Student: The target is a PIN domain-containing protein from Bacteroidia. What is its binding site like?

Tutor: It is a mostly helical surface with adjoining loops, mixing aromatic, aliphatic and polar side chains.

Student: Here is the target sequence: MAKKIEKLILLDTDVISHFISGGQFALLPFLFPYKKVLLDIVANELRASYKFKNYINNVINSGFIKEISFQGDKQITMEYARLIKSFGRGESACMAYCRFNKDILASSNLKDITTYCEANGIAYVTTMDFLVEALNSKKLTEKDCDDFIAKVKAVGSKLPVSSISEYLSKFKVR

And here is the starting design, a 73-residue minibinder: MTLKEKYELLAETKRELARLKNEYKRLKRLEAKNPGDEEIEQQIYDNLYEIYKTQVKIVDIKLSIDEHIARMQ

This is the structural model for those sequences.
């Protein structure tokens, strides 16, 4: 039997920020069965923030999210150089890495990532996908999800709905 | 919560972290005496998970205290 290569979920800054602001950062590494990683370029961006740095250092030190190196692969580096002309550093690094490693991108910035990810066969999950997973796996209640959404919006971040039931209804109707 | 209550919660949470770290030391000694025991390995994993969650909670409380103080100014 050939061993299967396990897919990773590469966490971009916005998903991290949502989970910190929403009060559920401790849960994030345990949502979905795939290992969660941070590219060093994303981790360093987060470490520059007073609000985020201690969360990042704690989760990396715990081993529940692994920091991985972005440098050393010419294909990924060249693709990153093209992408940063149009996108942010974290987005560009994650998209380039996922393209050549066949990993999953965690990002809620759909306007920036959708065209590239679909053109290159990159699976992606949003903050709302993580919340639905938390609800379905019974790690969060509907109230917990609604509290999360309210907290994220209270700090000025955008989410597409005001409640998890609104989200489920919107996508179920479609 | 009042600022006083936040500092009390922080102190309580730090004590819980200390208890969990002592439990980690106990479990590592038990593992050394029983190498390869899967139940002990699971207990260590569960303990590390509780330590991590408690460390995140401490960061949450500290940030909440900082924001509380900022609002007073």
């Amino acid at each position: 039997m050939a061993k299967k290569i396990e897919k990773l979920i590469l966490l971009d800054t916005d998903v991290i920020s949502h989970f910190i602001s929403g009060g559920q950062f401790a849960l994030l590494p345990f949502l979905f069965p795939y290992k969660k990683v941070l590219l060093d370029i994303v981790a360093n961006e987060l470490r520059a923030s007073y609000k985020f740095k201690n969360y990042i250092n704690n989760v990396i030190n715990s081993g529940f999210i692994k920091e991985i190196s972005f440098q050393g692969d010419k294909q990924i580096t060249m693709e990153y150089a093209r992408l940063i002309k149009s996108f942010g550093r974290g987005e560009s690094a994650c998209m380039a890495y996922c393209r050549f490693n066949k990993d999953i991108l965690a990002s809620s910035n759909l306007k920036d990532i959708t065209t590239y990810c679909e053109a290159n066969g990159i699976a992606y999950v949003t903050t709302m996908d993580f919340l639905v997973e938390a609800l379905n796996s019974k790690k969060l209640t509907e109230k917990d999800c609604d509290d999360f959404i309210a907290k994220v919006k209270a700090v000025g971040s955008k989410l597409p709905v005001s409640s998890i039931s609104e989200y489920l209804s919107k996508f179920k109707v479609r | 919560m009042t600022l006083k209550e936040k500092y009390e919660l922080l102190a309580e949470t730090k004590r819980e972290l200390a208890r969990l770290k002592n439990e980690y030391k106990r479990l590592k000694r038990l593992e050394a005496k029983n190498p390869g025991d899967e139940e002990i390995e699971q207990q260590i994993y569960d303990n590390l998970y509780e330590i991590y969650k408690t460390q995140v909670k401490i960061v949450d409380i500290k940030l909440s205290i900082d924001e509380h103080i900022a609002r007073m100014q």

Tutor: The binder meets the target with its second helix, where all the swaps fall. Every structure and binding effect we discuss is a computational prediction, not a laboratory measurement. Each round is compared with the parent sequence, meaning the best design so far.

Student: What does the first swap, p.Leu48Val, do?

Tutor: Computed binding stays about level, so the swap is not kept. Binder Leu48 only grazes target Phe64, whereas valine rests against it, and binder Tyr49 now reaches that ring too. These added contacts bring no evident benefit.

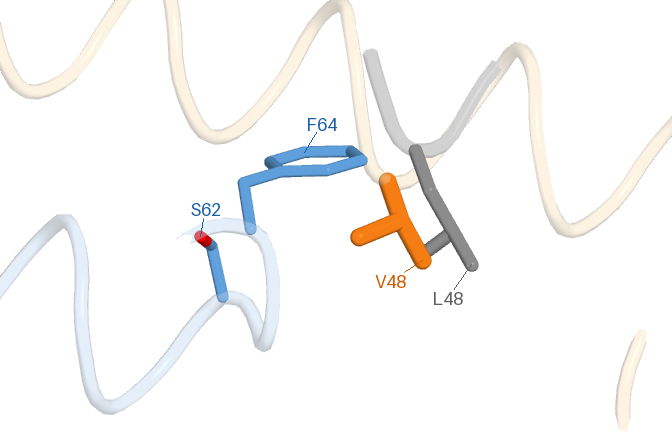
The p.Leu48Val swap, with the old side chain in gray, the new one in orange, and target Ser62 and Phe64 in blue. In every panel, a dashed line is a polar contact in that particular model; the discussion ignores those that don't recur across predictions.

Student: How about p.Asp60Trp?

Tutor: It is predicted to destabilize the complex greatly. Binder Asp60 lies against target Tyr55 and hydrogen-bonds to it, while tryptophan hardly reaches it. The bulky indole probably fits poorly where a small hydrogen-bond acceptor sits comfortably. Aspartate stays.

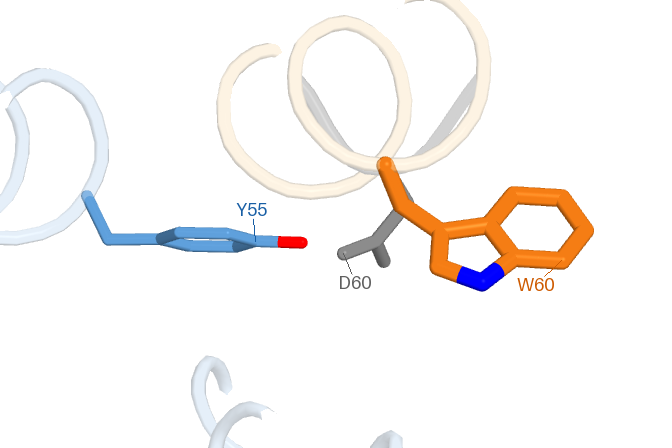
The p.Asp60Trp swap beside target Tyr55.

Student: And p.Tyr45Gln?

Tutor: Predicted affinity is essentially unchanged, and tyrosine stays. Binder Tyr45 leans on target Phe64, while glutamine finds no lasting partner, suggesting that this aromatic contact contributes little.

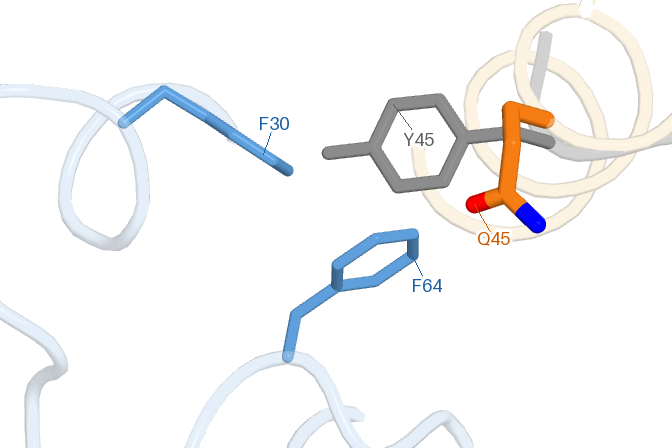
The p.Tyr45Gln swap with target Phe30 and Phe64.

Student: What happens with p.Tyr45Gly?

Tutor: The modelled interface is about as good as before, and the parent sequence stands. Removing the side chain also removes the contact with target Phe64. Even glycine, usually unfavorable in a helix, is tolerated here.

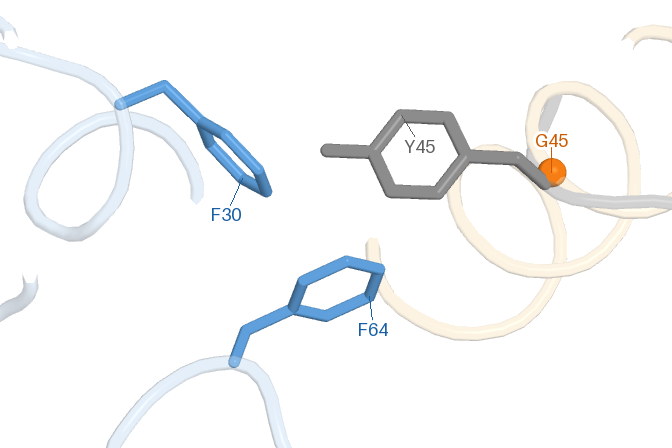
The p.Tyr45Gly swap with target Phe30 and Phe64.

Student: How does p.Asp60Arg fare?

Tutor: Computed binding goes down, so it is dropped. Arginine loses aspartate's hydrogen bond to target Tyr55 and only brushes the ring. As with tryptophan, a large side chain that cannot accept a hydrogen bond seems ill suited to this spot.

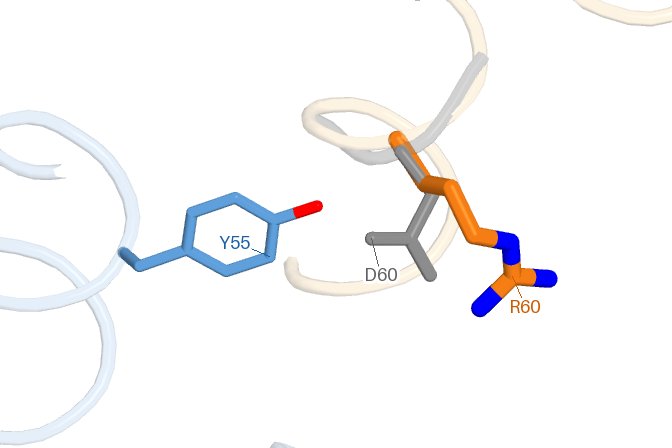
The p.Asp60Arg swap beside target Tyr55.

Student: What about p.Leu63Glu?

Tutor: The modelled interface deteriorates sharply, and leucine stays. Binder Leu63 rests on target Lys51, but glutamate merely skims target Tyr50, Lys51 and Tyr55. Binder Asp66 also loses its hydrogen bond to target Tyr50. You might expect a salt bridge with the lysine, yet none appears. Perhaps the carboxylate is partly shielded from water without gaining a partner.

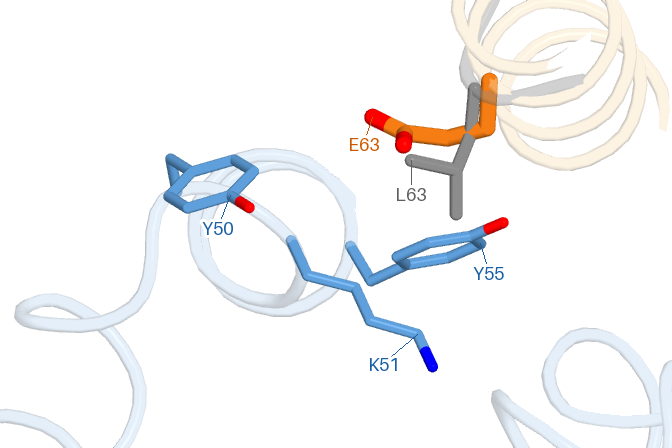
The p.Leu63Glu swap with target Tyr50, Lys51 and Tyr55.

Student: And p.Val59Ile?

Tutor: Predicted affinity increases, and this becomes the parent sequence. Binder Val59 sits against target Asn54 and Tyr55. Isoleucine keeps both contacts and extends to target Asn58. Its extra carbon probably fills spare room while preserving valine's branched, nonpolar character.

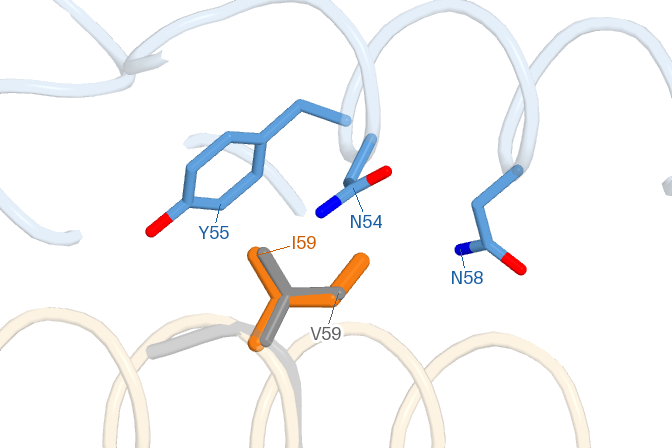
The p.Val59Ile swap with target Asn54, Tyr55 and Asn58.

Student: What does p.Asp60Glu do?

Tutor: It is expected neither to help nor to hurt, so aspartate remains. Glutamate loses the hydrogen bond to target Tyr55 but still lies against it, and binder Leu63 gains contact with that ring. Set beside tryptophan and arginine, this suggests that a modestly sized acidic side chain matters more than that particular bond.

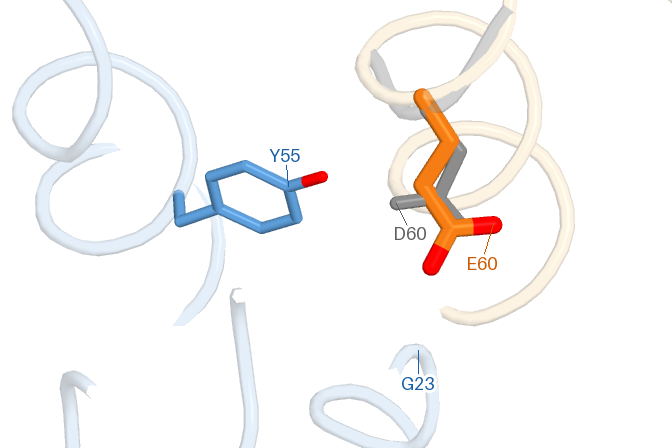
The p.Asp60Glu swap with target Gly23 and Tyr55.

Student: How does the round with p.Tyr45Met go?

Tutor: Computed binding holds steady, and the swap is set aside. Methionine has only a glancing contact with target Phe64, where tyrosine lies snugly, so again that contact looks dispensable.

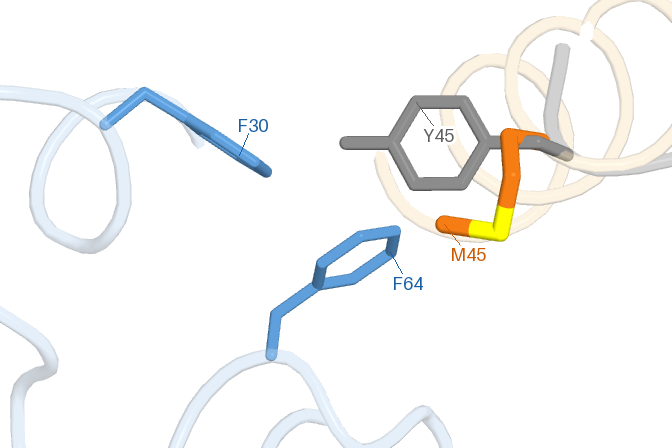
The p.Tyr45Met swap with target Phe30 and Phe64.

Student: What about p.Ile59Arg?

Tutor: It is expected to hurt badly, so isoleucine stays. Binder Ile59 nestles against target Asn54, Tyr55 and Asn58, but the arginine variant cannot be placed reliably on the target, leaving its contacts unknown. A long, charged side chain plausibly cannot fit where valine and isoleucine do.

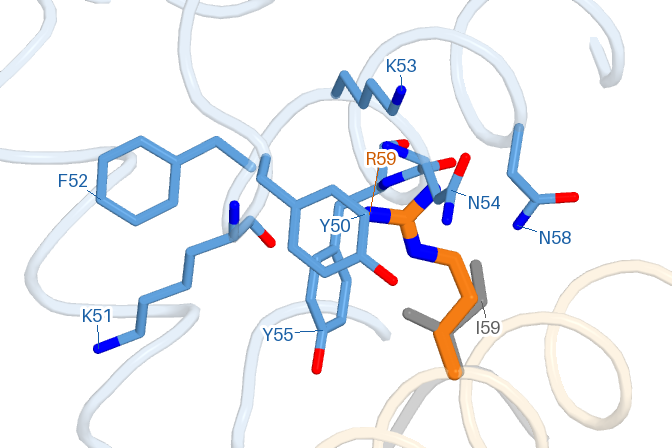
The p.Ile59Arg variant laid onto the parent sequence's pose, with target residues including Asn54, Tyr55 and Asn58.

Student: And p.Leu63Ala?

Tutor: Predicted affinity hardly moves, and leucine is retained. Alanine gives up the contact with target Lys51 and makes no stable replacement. The predicted penalty for glutamate therefore probably comes from introducing its charge, rather than from losing leucine.

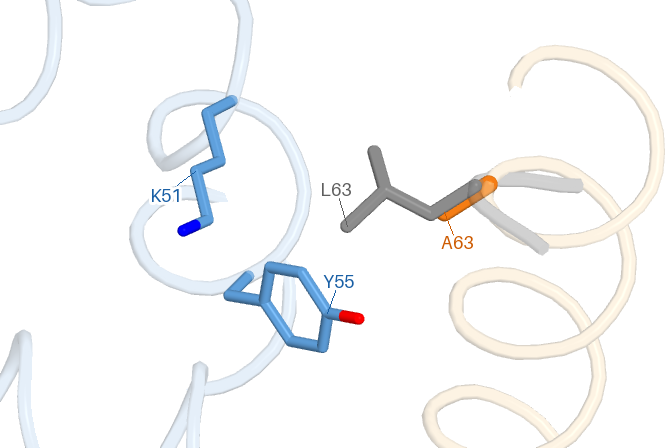
The p.Leu63Ala swap with target Lys51 and Tyr55.

Student: What comes of p.Tyr45Phe?

Tutor: The modelled interface is comparable, so the parent sequence stands. Phenylalanine rests on target Phe64 just as tyrosine does, and the hydroxyl seems unimportant in this background.

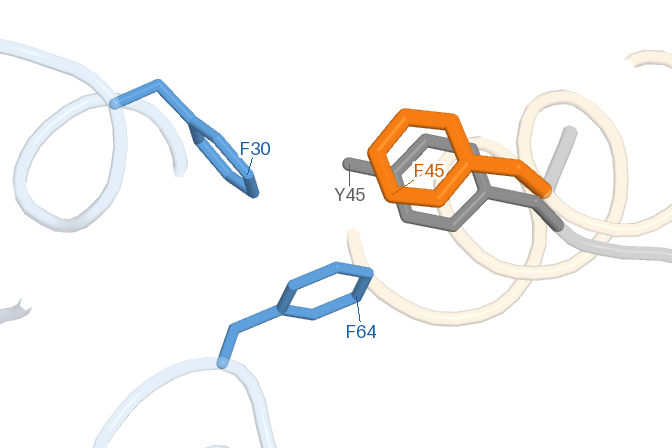
The p.Tyr45Phe swap with target Phe30 and Phe64.

Student: How about p.Asp66Asn?

Tutor: Computed binding is much the same, and aspartate stays. In this parent sequence, binder Asp66 only grazes target Tyr50, and asparagine has no persistent contact. The negative charge apparently adds little here.

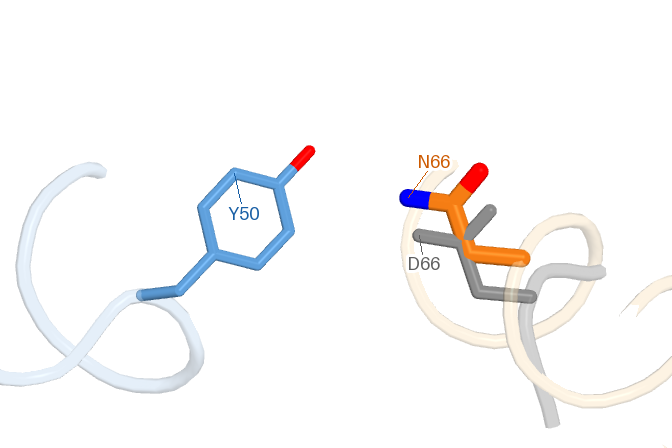
The p.Asp66Asn swap with target Tyr50.

Student: What happens with p.Tyr52Leu?

Tutor: It is predicted to stabilize the complex and is carried into the parent sequence. Binder Tyr52 hydrogen-bonds to the backbone of target Ala26 and touches target Ala26, Phe30, Val59, Ser62 and Phe64. Leucine gives up that bond and Ser62, keeps the rest, and adds target Pro29, so its partners are all nonpolar.

Other contacts shift too. Binder Tyr45 leaves target Phe64 for target Phe30, lying against it and hydrogen-bonding to its backbone. Binder Leu48 also gains Phe30, while binder Asp60 stops pressing against target Tyr55. The smaller leucine may let the helix settle better into this hydrophobic patch.

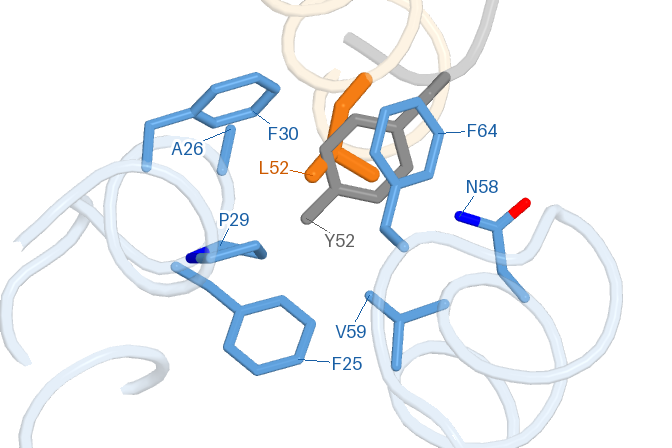
The p.Tyr52Leu swap with target residues including Ala26, Pro29, Phe30, Val59 and Phe64.

Student: And p.Lys53Leu?

Tutor: There is no appreciable change in predicted affinity, so lysine remains. Both side chains touch target Ala26. Lysine's hydrocarbon stem probably already supplies what leucine offers.

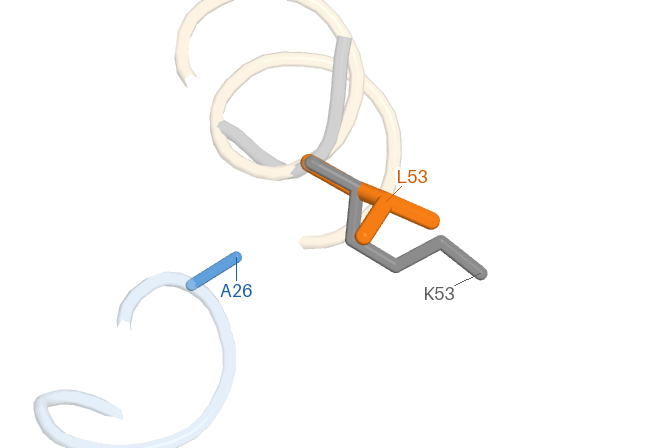
The p.Lys53Leu swap beside target Ala26.

Student: What does p.Tyr49Met do?

Tutor: The complex is predicted to be about equally stable, and tyrosine stays. Binder Tyr49 covers target Ala26, Leu27 and Phe30. Methionine keeps Phe30 and trades the others for target Lys139, apparently an even exchange.

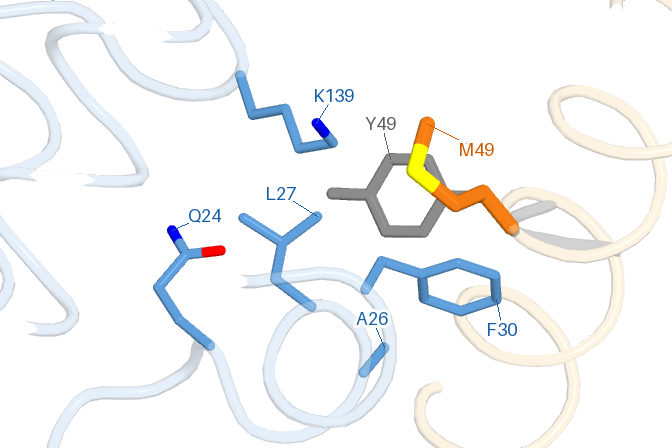
The p.Tyr49Met swap with target Gln24, Ala26, Leu27, Phe30 and Lys139.

Student: How does p.Glu67Asp fare?

Tutor: Computed binding barely shifts, and the swap is not adopted. Neither side chain holds a contact with the target, so shortening it presumably disturbs little.

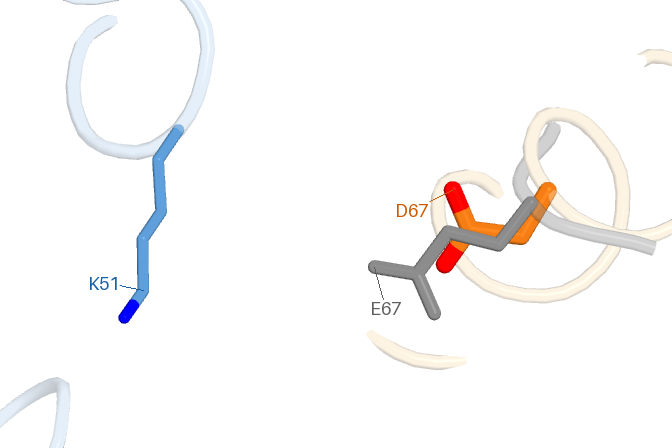
The p.Glu67Asp swap with target Lys51.

Student: What about p.Leu52Phe?

Tutor: Predicted affinity decreases steeply, so leucine stays. Phenylalanine keeps leucine's contacts with target Ala26, Pro29, Phe30, Val59 and Phe64, and adds target Ser62. However, binder Tyr45 loses its hydrogen bond to the target Phe30 backbone, binder Leu48 loses Phe30, and binder Tyr49 loses target Ala26. Since tyrosine also trails leucine here, an aromatic ring may keep the neighboring residues from seating well.

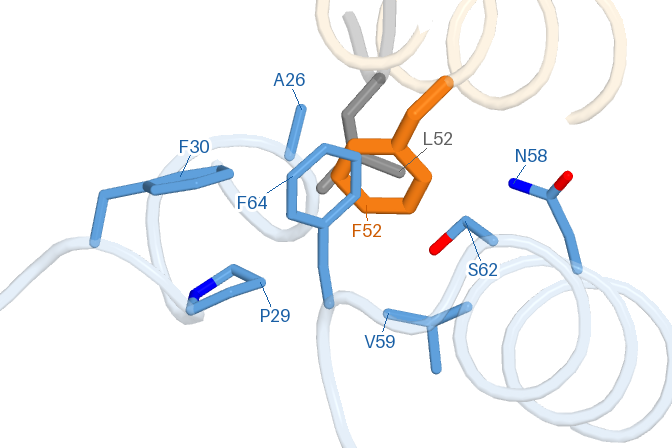
The p.Leu52Phe swap with target residues including Ala26, Pro29, Phe30, Val59, Ser62 and Phe64.

Student: Which design comes out best overall?

Tutor: It is p.Tyr52Leu/p.Val59Ile, whose computed binding is far better than the starting design's and whose interface is confidently predicted. Its sequence is: MTLKEKYELLAETKRELARLKNEYKRLKRLEAKNPGDEEIEQQIYDNLYEILKTQVKIIDIKLSIDEHIARMQ

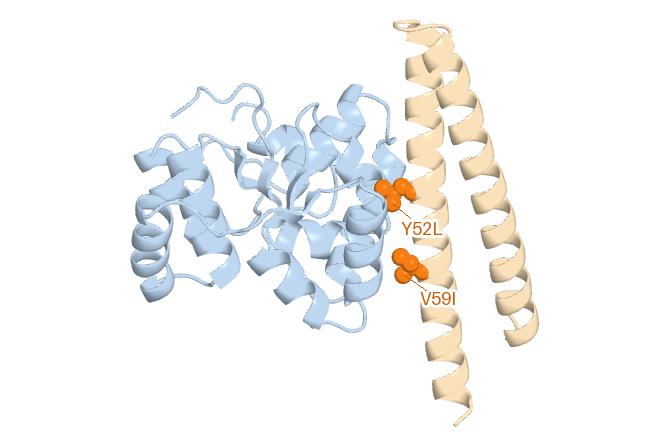
The final complex, with the target in pale blue, the binder in pale orange, and the p.Tyr52Leu/p.Val59Ile side chains as orange spheres.

Student: So what does this target want from a binder?

Tutor: The predictions favor a helix with medium-sized, branched aliphatic side chains at two positions. Binder Leu52 fits the hydrophobic patch of target Ala26, Pro29, Phe30, Val59 and Phe64, while binder Ile59 lies against target Asn54, Tyr55 and Asn58. They also favor aspartate or glutamate at binder position 60, beside target Tyr55.

In the final model, binder Ile51 touches target Phe64, binder Val56 touches target Ala26 and Tyr55, and binder Gln55 hydrogen-bonds to target Asn58 and Ser62, though no swap tests their importance. Binder positions 45, 48, 49, 53, 66 and 67 tolerate the swaps tried, but those at 45 and 48 precede Leu52 and the new contacts it brings them. Position 63 accepts leucine or alanine.

The predictions advise against aromatic rings at binder position 52, arginine at 59, tryptophan or arginine at 60, and glutamate at 63.